# Side-chain swaps in an antibody Fv designed against a DUF4920 domain-containing protein

The target is a bacterial DUF4920 domain-containing protein, with the sequence: MTSRNIAFMTGVLFFMLSGPVASQDWVDIKNPKELRALYSNKTFRSTYLGVPVVEHFRADGKGILISAELRTPCTWEVKGNDQVCVSDEKGTDCYKFQRNKKNREEYVRLRQGRPFMTILKVEDGVPEF

The starting Fv, with VH and VL each numbered sequentially, is: VH: EVQLVQSGAEVKKPGSSVKVSCKASGGTFMDDAFSWVRQAPGQGLEWMGGIAPFFGAANYAQKFQGRVTITADESTSTAYMELSSLRSEDTAVYYCARITQLQEGMSSWGQGTLVTVSS VL: NFMLTQPHSVSESPGKTVTISCTRSSGSITESSIYWYQQRPGSAPTTVIYRNSNRPSGVPDRFSGSIDSSSNSASLTISGLKTEDEADYYCQSLDFSTSAWVFGGGTKLTVL

The two are predicted to dock like this:
């Protein structure tokens, strides 16, 4: 995922401001151990503009993106205290994360400060279809 | 300037298939998603399915699963919808719609393609 | 799976205000964003509201969208009603559990 020229500014600000005290319900994840636990041996069931995407991340830093028949190998690495960078054949993207205080199973993946490829569910282990 | 131009109207017999094209200009074809929505005469809008060209992955409304195939060709910036085993109740205007990162919903619509299924 | 229910028709005089409701049948209206489309006779739909309350460029500010959690509904409000606003209006939301886009049944707005 290497496209970086999307102007999310109005939407991201409105999304973060339009929810009932949404910024108070979300905590930035700035702990590298927490980020590694979010990824290690986990499956993300996500949506890209309504199209389902499943991502599996191994504890050894390898992963795979699955959508319909497509399977894209990747690697992942925690960078600094607050980012996870994912690399594939098309390049590297780095994400920051927030978790919901009220529902510990909810996360927001941020690309350059904006929500990206909404995570609907995080599961342990490999994906079952 | 984002535009979606669809292929022309078609008249089909029951049991046949139709393939409608949707050529996108402007914007970034590979970053967006494309949906197909139909409208029978005098009726509302009905979502059929969509595709994210970057992934080549499509998903379908349950009603159409098994009869509809949605594809994208990045070299021509064109999305396609093929509906098989046509029935008279498939007579409708078929729209493509582009879903952008900015709006996260359908932001641009093609002009529509009338498909008439008559015995 | 949820449905979005709209009134079949609404009417109002020029210069007045009309509100079109969109009620979600199950789950919370706040789970996903609401979109509104205008369709004039013989034309493709156009977007008038995205992500609950935002207007695309070129849409007059007399169009506004809102969410009411207590009635589990969204509303499109058109103030200063003009004859050119006569159209069908559809609400829409994404059902994350099925990855399906759900349209409301549509509302025919008549400007008398």
């Amino acid at each position: 995922m290497t496209s970086r020229n999307i102007a999310f500014m109005t939407g991201v600000l409105f999304f973060m401001l339009s929810g009932p005290v949404a910024s108070q319900d979300w905590v930035d994840i700035k702990n590298p151990k927490e980020l590694r636990a979010l990824y290690s041996n986990k499956t993300f069931r996500s949506t890209y503009l309504g199209v389902p995407v499943v991502e599996h991340f191994r504890a050894d830093g390898k992963g795979i993106l699955i959508s319909a028949e497509l399977r894209t190998p990747c690697t992942w690495e925690v960078k600094g205290n607050d980012q996870v960078c994912v690399s594939d054949e098309k390049g590297t993207d780095c994400y920051k994360f927030q978790r919901n205080k009220k529902n510990r199973e909810e996360y927001v993946r941020l690309r350059q400060g904006r929500p990206f490829m909404t995570i609907l569910k995080v599961e342990d282990g490999v994906p079952e279809f | 300037e984002v535009q979606l131009v669809q292929s022309g109207a078609e008249v089909k017999k029951p049991g046949s298939s139709v393939k409608v094209s949707c050529k996108a200009s402007g914007g970034t074809f590979m970053d967006d998603a494309f949906s197909w929505v139909r409208q029978a005469p005098g009726q509302g809008l009905e979502w059929m399915g969509g595709i994210a060209p970057f992934f080549g992955a499509a998903n379908y409304a349950q009603k159409f699963q098994g009869r509809v195939t949605i594809t994208a060709d990045e070299s021509t910036s064109t999305a396609y919808m093929e509906l098989s085993s046509l029935r008279s109740e498939d007579t409708a205007v078929y729209y493509c719609a582009r879903i952008t990162q900015l709006q996260e919903g359908m932001s641009s619509w093609g002009q529509g393609t009338l498909v008439t299924v008559s015995s | 799976n949820f449905m979005l229910t709209q009134p079949h028709s609404v009417s109002e005089s020029p210069g007045k205000t009309v509100t079109i409701s969109c009620t979600r049948s199950s789950g919370s209206i706040t789970e996903s964003s609401i979109y509104w489309y205008q369709q004039r006779p013989g034309s493709a739909p156009t977007t008038v509201i995205y992500r609950n309350s935002n207007r695309p460029s070129g849409v007059p500010d007399r169009f506004s969208g809102s969410i009411d959690s207590s009635s589990n509904s969204a509303s499109l409000t058109i103030s200063g009603l003009k004859t050119e606003d006569e159209a069908d209006y559809y609400c829409q939301s994404l059902d994350f559990s099925t990855s399906a886009w759900v349209f409301g049944g549509g509302t025919k707005l008549t400007v008398l």

Every structure and every effect on binding described here is a computational prediction, not a measurement.

Design 1. VL S99T is predicted to lower affinity relative to the reference, meaning the best design so far, here the starting Fv. The serine, in CDR-L3, rests against target P52. Threonine adds only a methyl group, but branching so near the backbone may be awkward beside the proline ring. That reading is tentative, because the variant cannot be placed reliably on the target.

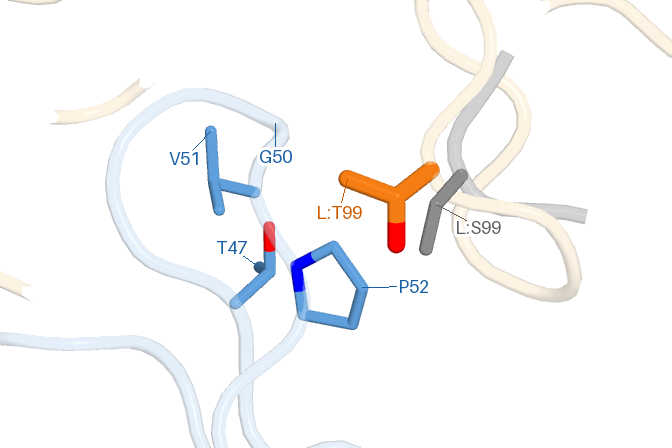
VL S99T overlaid on the reference pose, with the old side chain in gray, the new one in orange, and target T47, G50, V51 and P52 in blue. Each close-up shows one of several predicted models, with close polar atoms joined by dashes; a bond that most other predictions lack is treated as absent in the text.

Design 2. Applied to the reference, VH L102I is computed to be binding-neutral. This CDR-H3 leucine only grazes target I6 and F8, and isoleucine, in a shifted pose, finds no lasting partner. The marginal hydrophobic contact seems to be worth little, and the reference stays as it is.

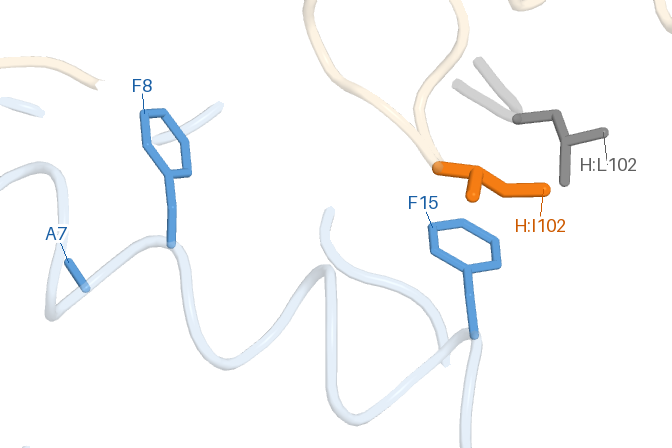
VH L102I with target A7, F8 and F15.

Design 3. If VH L102Y is made, the reference is expected to remain the better binder. Tyrosine puts a large, rigid ring where leucine brushes target I6 and F8. It may be too bulky for this spot, but the modelled complex is too uncertain to show a clash.

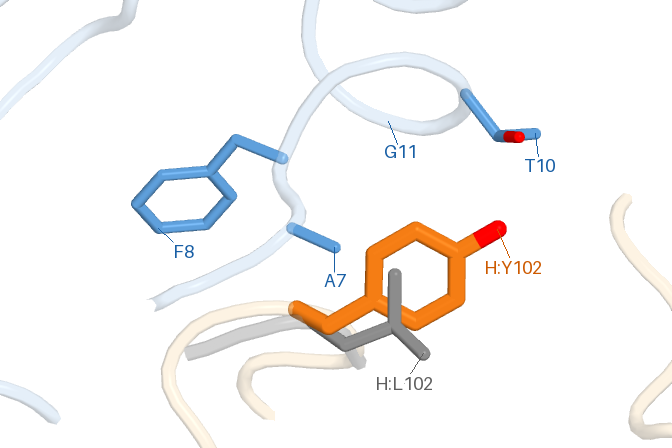
VH L102Y overlaid on the reference pose, with target A7, F8, T10 and G11.

Design 4. The binder with VH Q101S is predicted to underperform the reference. The CDR-H3 glutamine lies against target I6 and L49 and forms a hydrogen bond with target Y48. Serine is also polar but is probably too short to reach these partners, and no dependable pose emerges.

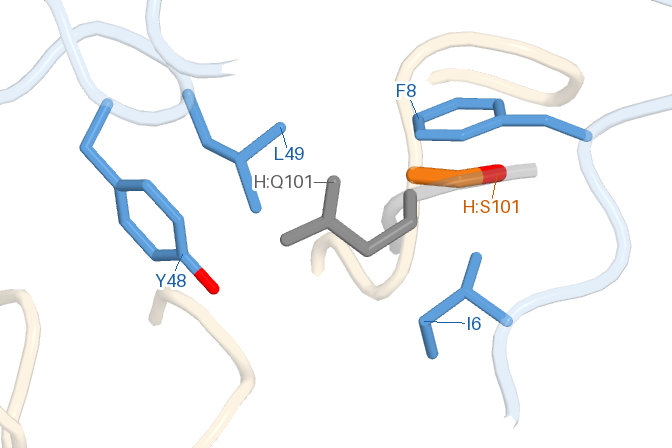
VH Q101S overlaid on the reference pose, with target I6, F8, Y48 and L49.

Design 5. The binder bearing VH Q101H falls below the reference in predicted binding. Histidine offers more reach than serine and can form hydrogen bonds, yet its complex is also unresolved. Together, the two swaps suggest that fitting against target Y48 and L49 takes the length and flexibility of glutamine as well as its polarity.

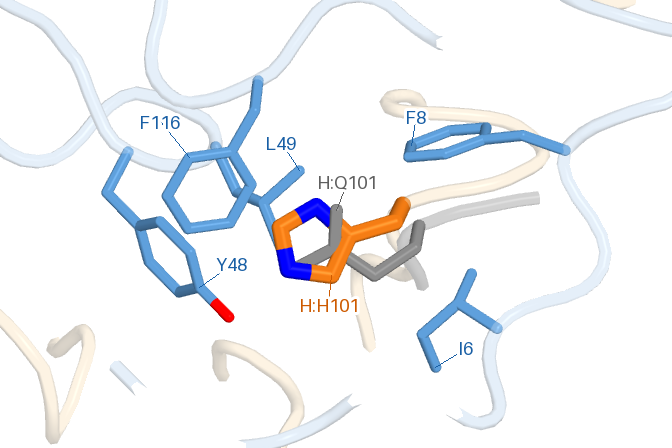
VH Q101H overlaid on the reference pose, with target I6, F8, Y48, L49 and F116.

Design 6. For VH A57I, the computed binding outlook is negative. The CDR-H2 alanine sits against target S67, whereas isoleucine meets target L70 in an altered pose. VH N59 loses its hydrogen bond to the backbone of target G50, and VL S99 leaves target P52. The new hydrophobic contact apparently does not repay the displacement.

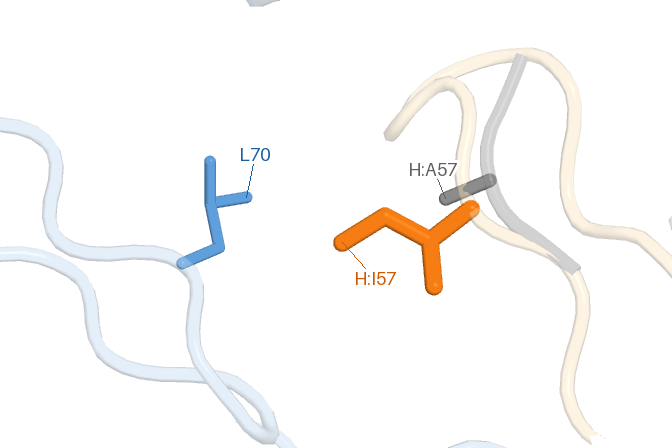
VH A57I with target L70, the reference binder overlaid on the new pose.

Design 7. VH L102D is predicted to enhance affinity. Aspartate gives up the leucine's glancing contact with target I6 and F8 and makes no stable contact of its own. The pose moves, parting VH A57 from target S67 and breaking the hydrogen bond from VH N59 to the backbone of target G50. These contacts do not explain the gain, although a small, charged residue may suit a site with little to pack against. The swap is carried forward into the new reference.

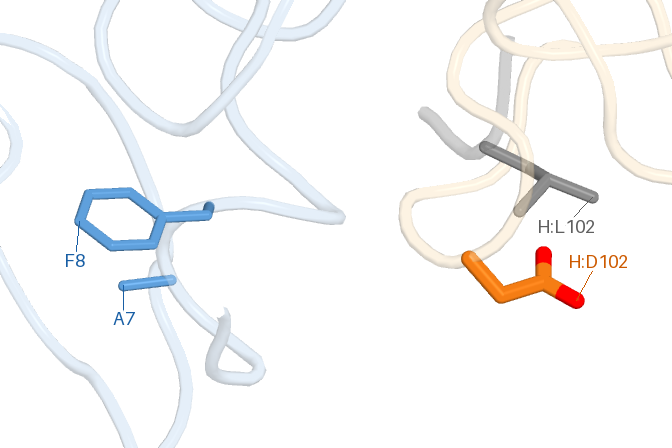
VH L102D with target A7 and F8.

Design 8. Applied to this reference, VL F96W disfavors binding in the model. The CDR-L3 phenylalanine now lies against target G19, P20 and T47. Tryptophan keeps target T47 but trades the others for target L120 as the binder repositions. The larger ring still finds surface to cover, so its cost may lie in how it seats the rest of the Fv.

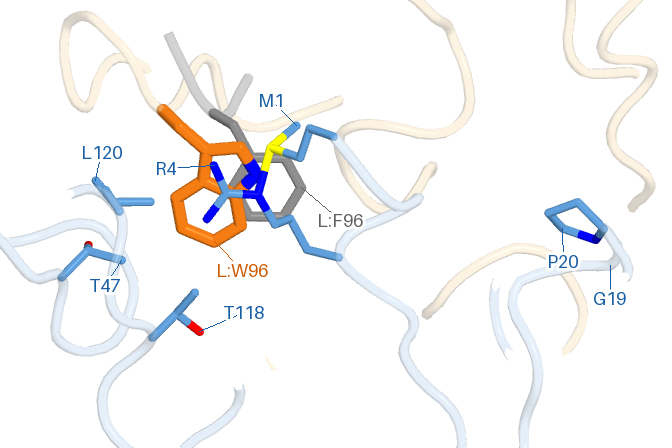
VL F96W with nearby target residues, including G19, P20, T47 and L120.

Design 9. If VH I99Y goes ahead, the reference is expected to be by far the better binder. The CDR-H3 isoleucine meets target L49 in a close pairing of aliphatic side chains. With tyrosine, no credible arrangement of the complex is found. A long aromatic residue with a polar tip plausibly cannot fit the same space.

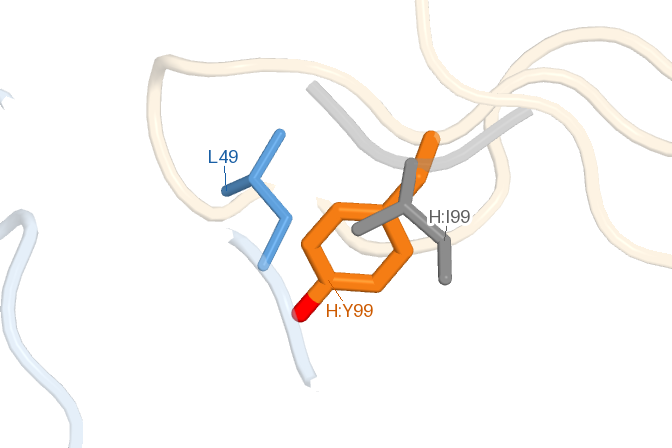
VH I99Y overlaid on the reference pose, with target L49.

Design 10. The binder with VH M30R is predicted to outbind the reference. The CDR-H1 methionine only skims target K90, while arginine forms a salt bridge with target D93. The pose adjusts, and VH Q101 gains packing against target Y48. Arginine also comes near the like charge of target R111, but the favorable contacts appear to outweigh any repulsion. VH M30R/L102D becomes the reference.

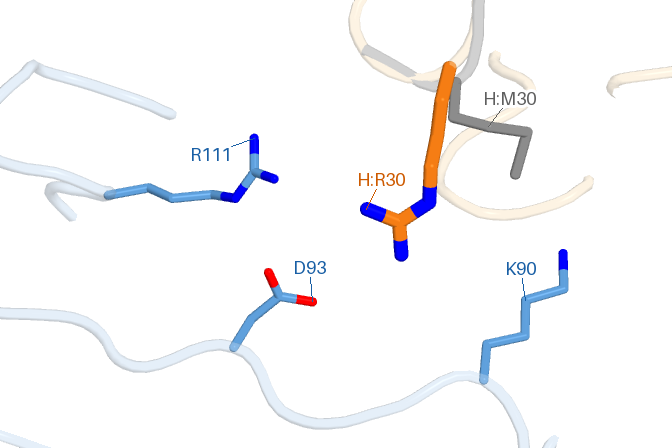
VH M30R with target K90, D93 and R111.

Design 11. The binder bearing VH G50M falls far short of the reference in computed binding. The CDR-H2 glycine hardly reaches target V51, and methionine packs directly against it. In the resulting pose VH F54 gains target Y48, but VH A52 loses target V51, VH F55 loses target F116, and VH N59 loses target P52. The absence of a side chain seems to be what lets the surrounding residues settle onto the target.

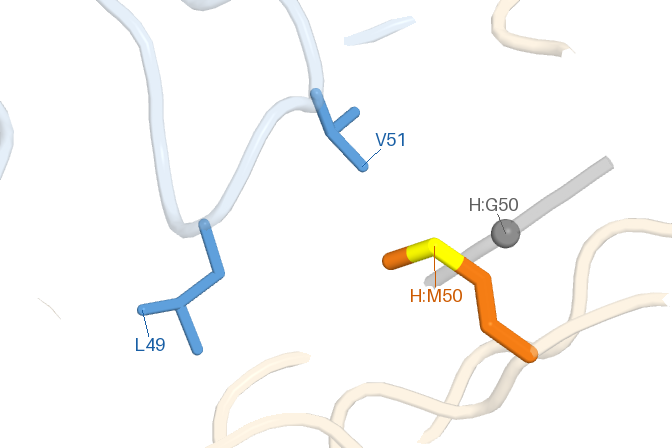
VH G50M with target L49 and V51.

Design 12. For VL S99P, the predicted outlook is neutral. Proline lies against target P52 as serine does, despite a shift in pose, so the hydroxyl appears dispensable. This fits the idea that threonine's difficulty in design 1 is one of shape, though the two swaps are made in different references. Serine is retained.

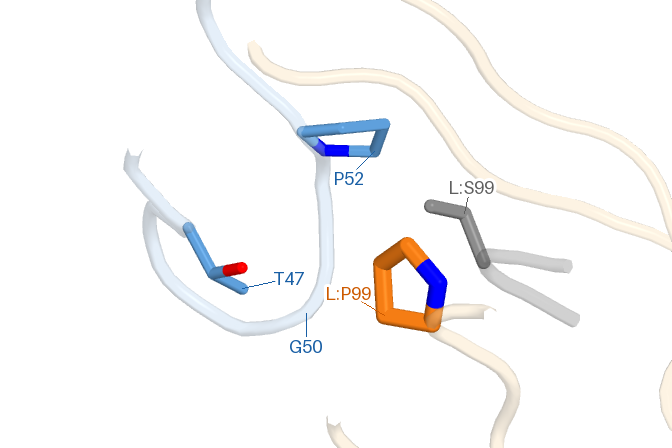
VL S99P with target T47, G50 and P52.

Design 13. VH F54I is predicted to lower affinity sharply. The CDR-H2 phenylalanine packs against target D93, R111 and F116, where a flat aromatic face is well suited to both the arginine and the other ring. Isoleucine contacts target Y48 instead. As the binder shifts, VH A52 also gains packing on that tyrosine and VH Q101 loses it. Hydrophobicity alone seems a poor substitute for the ring.

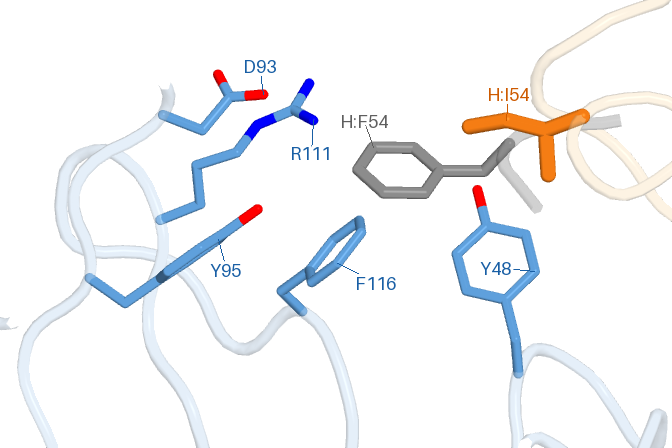
VH F54I with target Y48, D93, Y95, R111 and F116.

Design 14. Applied to the reference, VH F55T strongly disfavors modelled binding. This CDR-H2 phenylalanine fills a hydrophobic patch of target Y48, V53, L65, F116 and M117, of which threonine reaches only L65. The pose changes, bringing VH A52 and F54 onto target Y48 and taking VH F54 off target D93. VH R30 loses its salt bridge and exchanges target R111 for target K90 as its like-charged neighbor. The ring therefore appears both to bury the patch and to hold nearby contacts in register.

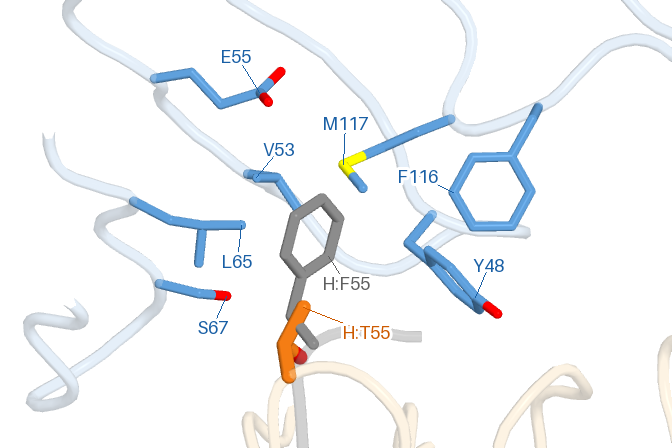
VH F55T with target Y48, V53, E55, L65, S67, F116 and M117.

Design 15. If VH T100I is made, the variant is expected to match the reference. Threonine and isoleucine alike make only faint contact with target L49 from this CDR-H3 position, so the added hydrophobic surface probably goes unused. VH Q101 loses its packing on target Y48 at no evident net cost. The swap is not kept.

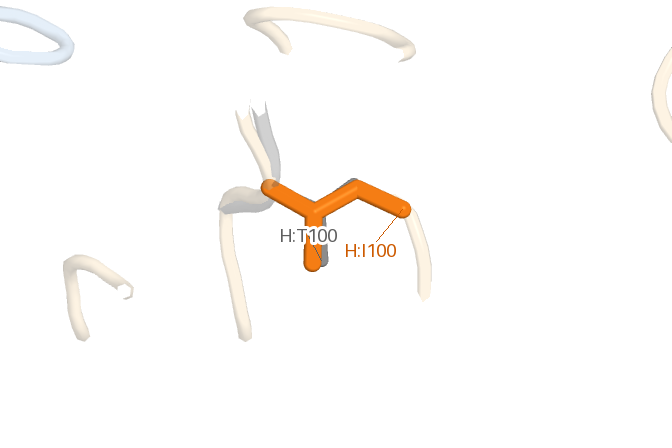
VH T100I, the reference binder overlaid on the new pose, with no target residue near enough to be drawn.

Design 16. The binder with VL F96S is computed to outbind the reference. By this stage the phenylalanine has no persistent contact with the target, and serine makes none either. VH Q101 again loses its packing on target Y48, so the contacts leave the gain unexplained. Taken with design 8, the result suggests that aromatic bulk here is a burden. The serine is carried forward.

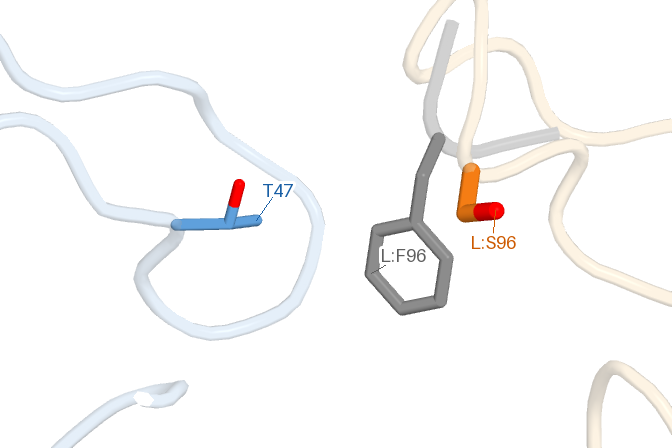
VL F96S with target T47.

Design 17. The binder bearing VH A52I is predicted to underperform the reference by a wide margin. The CDR-H2 alanine nestles against target Y48 and V51, whereas isoleucine meets target Y48 and L49 in a displaced pose. VH Q101 regains its packing on target Y48, but the backbone hydrogen bond between VH A58 and target S67 is lost. As at VH G50, extra volume seems to unseat the loop.

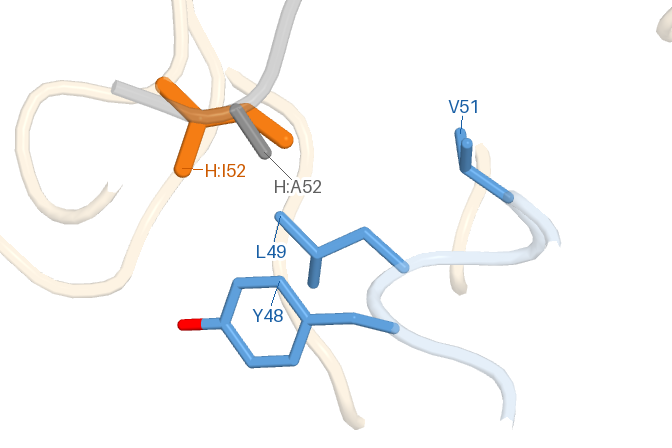
VH A52I with target Y48, L49 and V51.

The best design of the series is design 16, which combines VH M30R/L102D with VL F96S. Its interface is modelled with confidence, and its predicted binding is far better than that of the starting Fv.

Its sequence is: VH: EVQLVQSGAEVKKPGSSVKVSCKASGGTFRDDAFSWVRQAPGQGLEWMGGIAPFFGAANYAQKFQGRVTITADESTSTAYMELSSLRSEDTAVYYCARITQDQEGMSSWGQGTLVTVSS VL: NFMLTQPHSVSESPGKTVTISCTRSSGSITESSIYWYQQRPGSAPTTVIYRNSNRPSGVPDRFSGSIDSSSNSASLTISGLKTEDEADYYCQSLDSSTSAWVFGGGTKLTVL

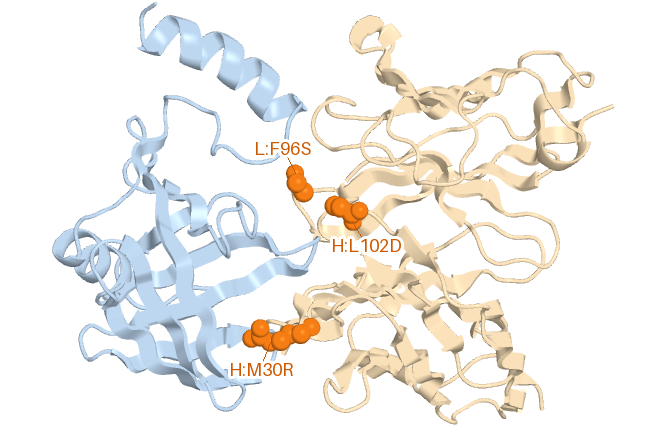
The whole final complex, with the target in pale blue, the binder in pale orange, and the side chains of VH M30R/L102D and VL F96S as orange spheres.

The predictions favor a binder anchored by the aromatic rings of CDR-H2. VH F55 covers the hydrophobic patch around target Y48, V53, L65, F116 and M117, and VH F54 lies against target D93, R111 and F116. In CDR-H3 they favor an aliphatic VH I99 against target L49, together with the long, flexible amide of VH Q101, which in the final model also touches target L49 and forms a hydrogen bond with the backbone of target F116.

Around this core, the predictions favor complementary charge, notably VH R30 paired with target D93. The final model also has salt bridges from VH D31 to target R111 and from framework residue VH E74 to target K90, although no swap tests them. At VH 102 and VL 96, which end with no stable target contact, the small polar residues aspartate and serine fare best. VL 99 accepts serine or proline against target P52, but threonine is disfavored.

The swaps to avoid are those that remove either CDR-H2 ring, replace VH Q101 with serine or histidine, put a large aromatic residue at VH 99, VH 102 or VL 96, or enlarge VH G50, A52 or A57. At those small CDR-H2 positions, a bigger hydrophobic side chain makes a contact of its own but displaces others, and predicted binding falls each time.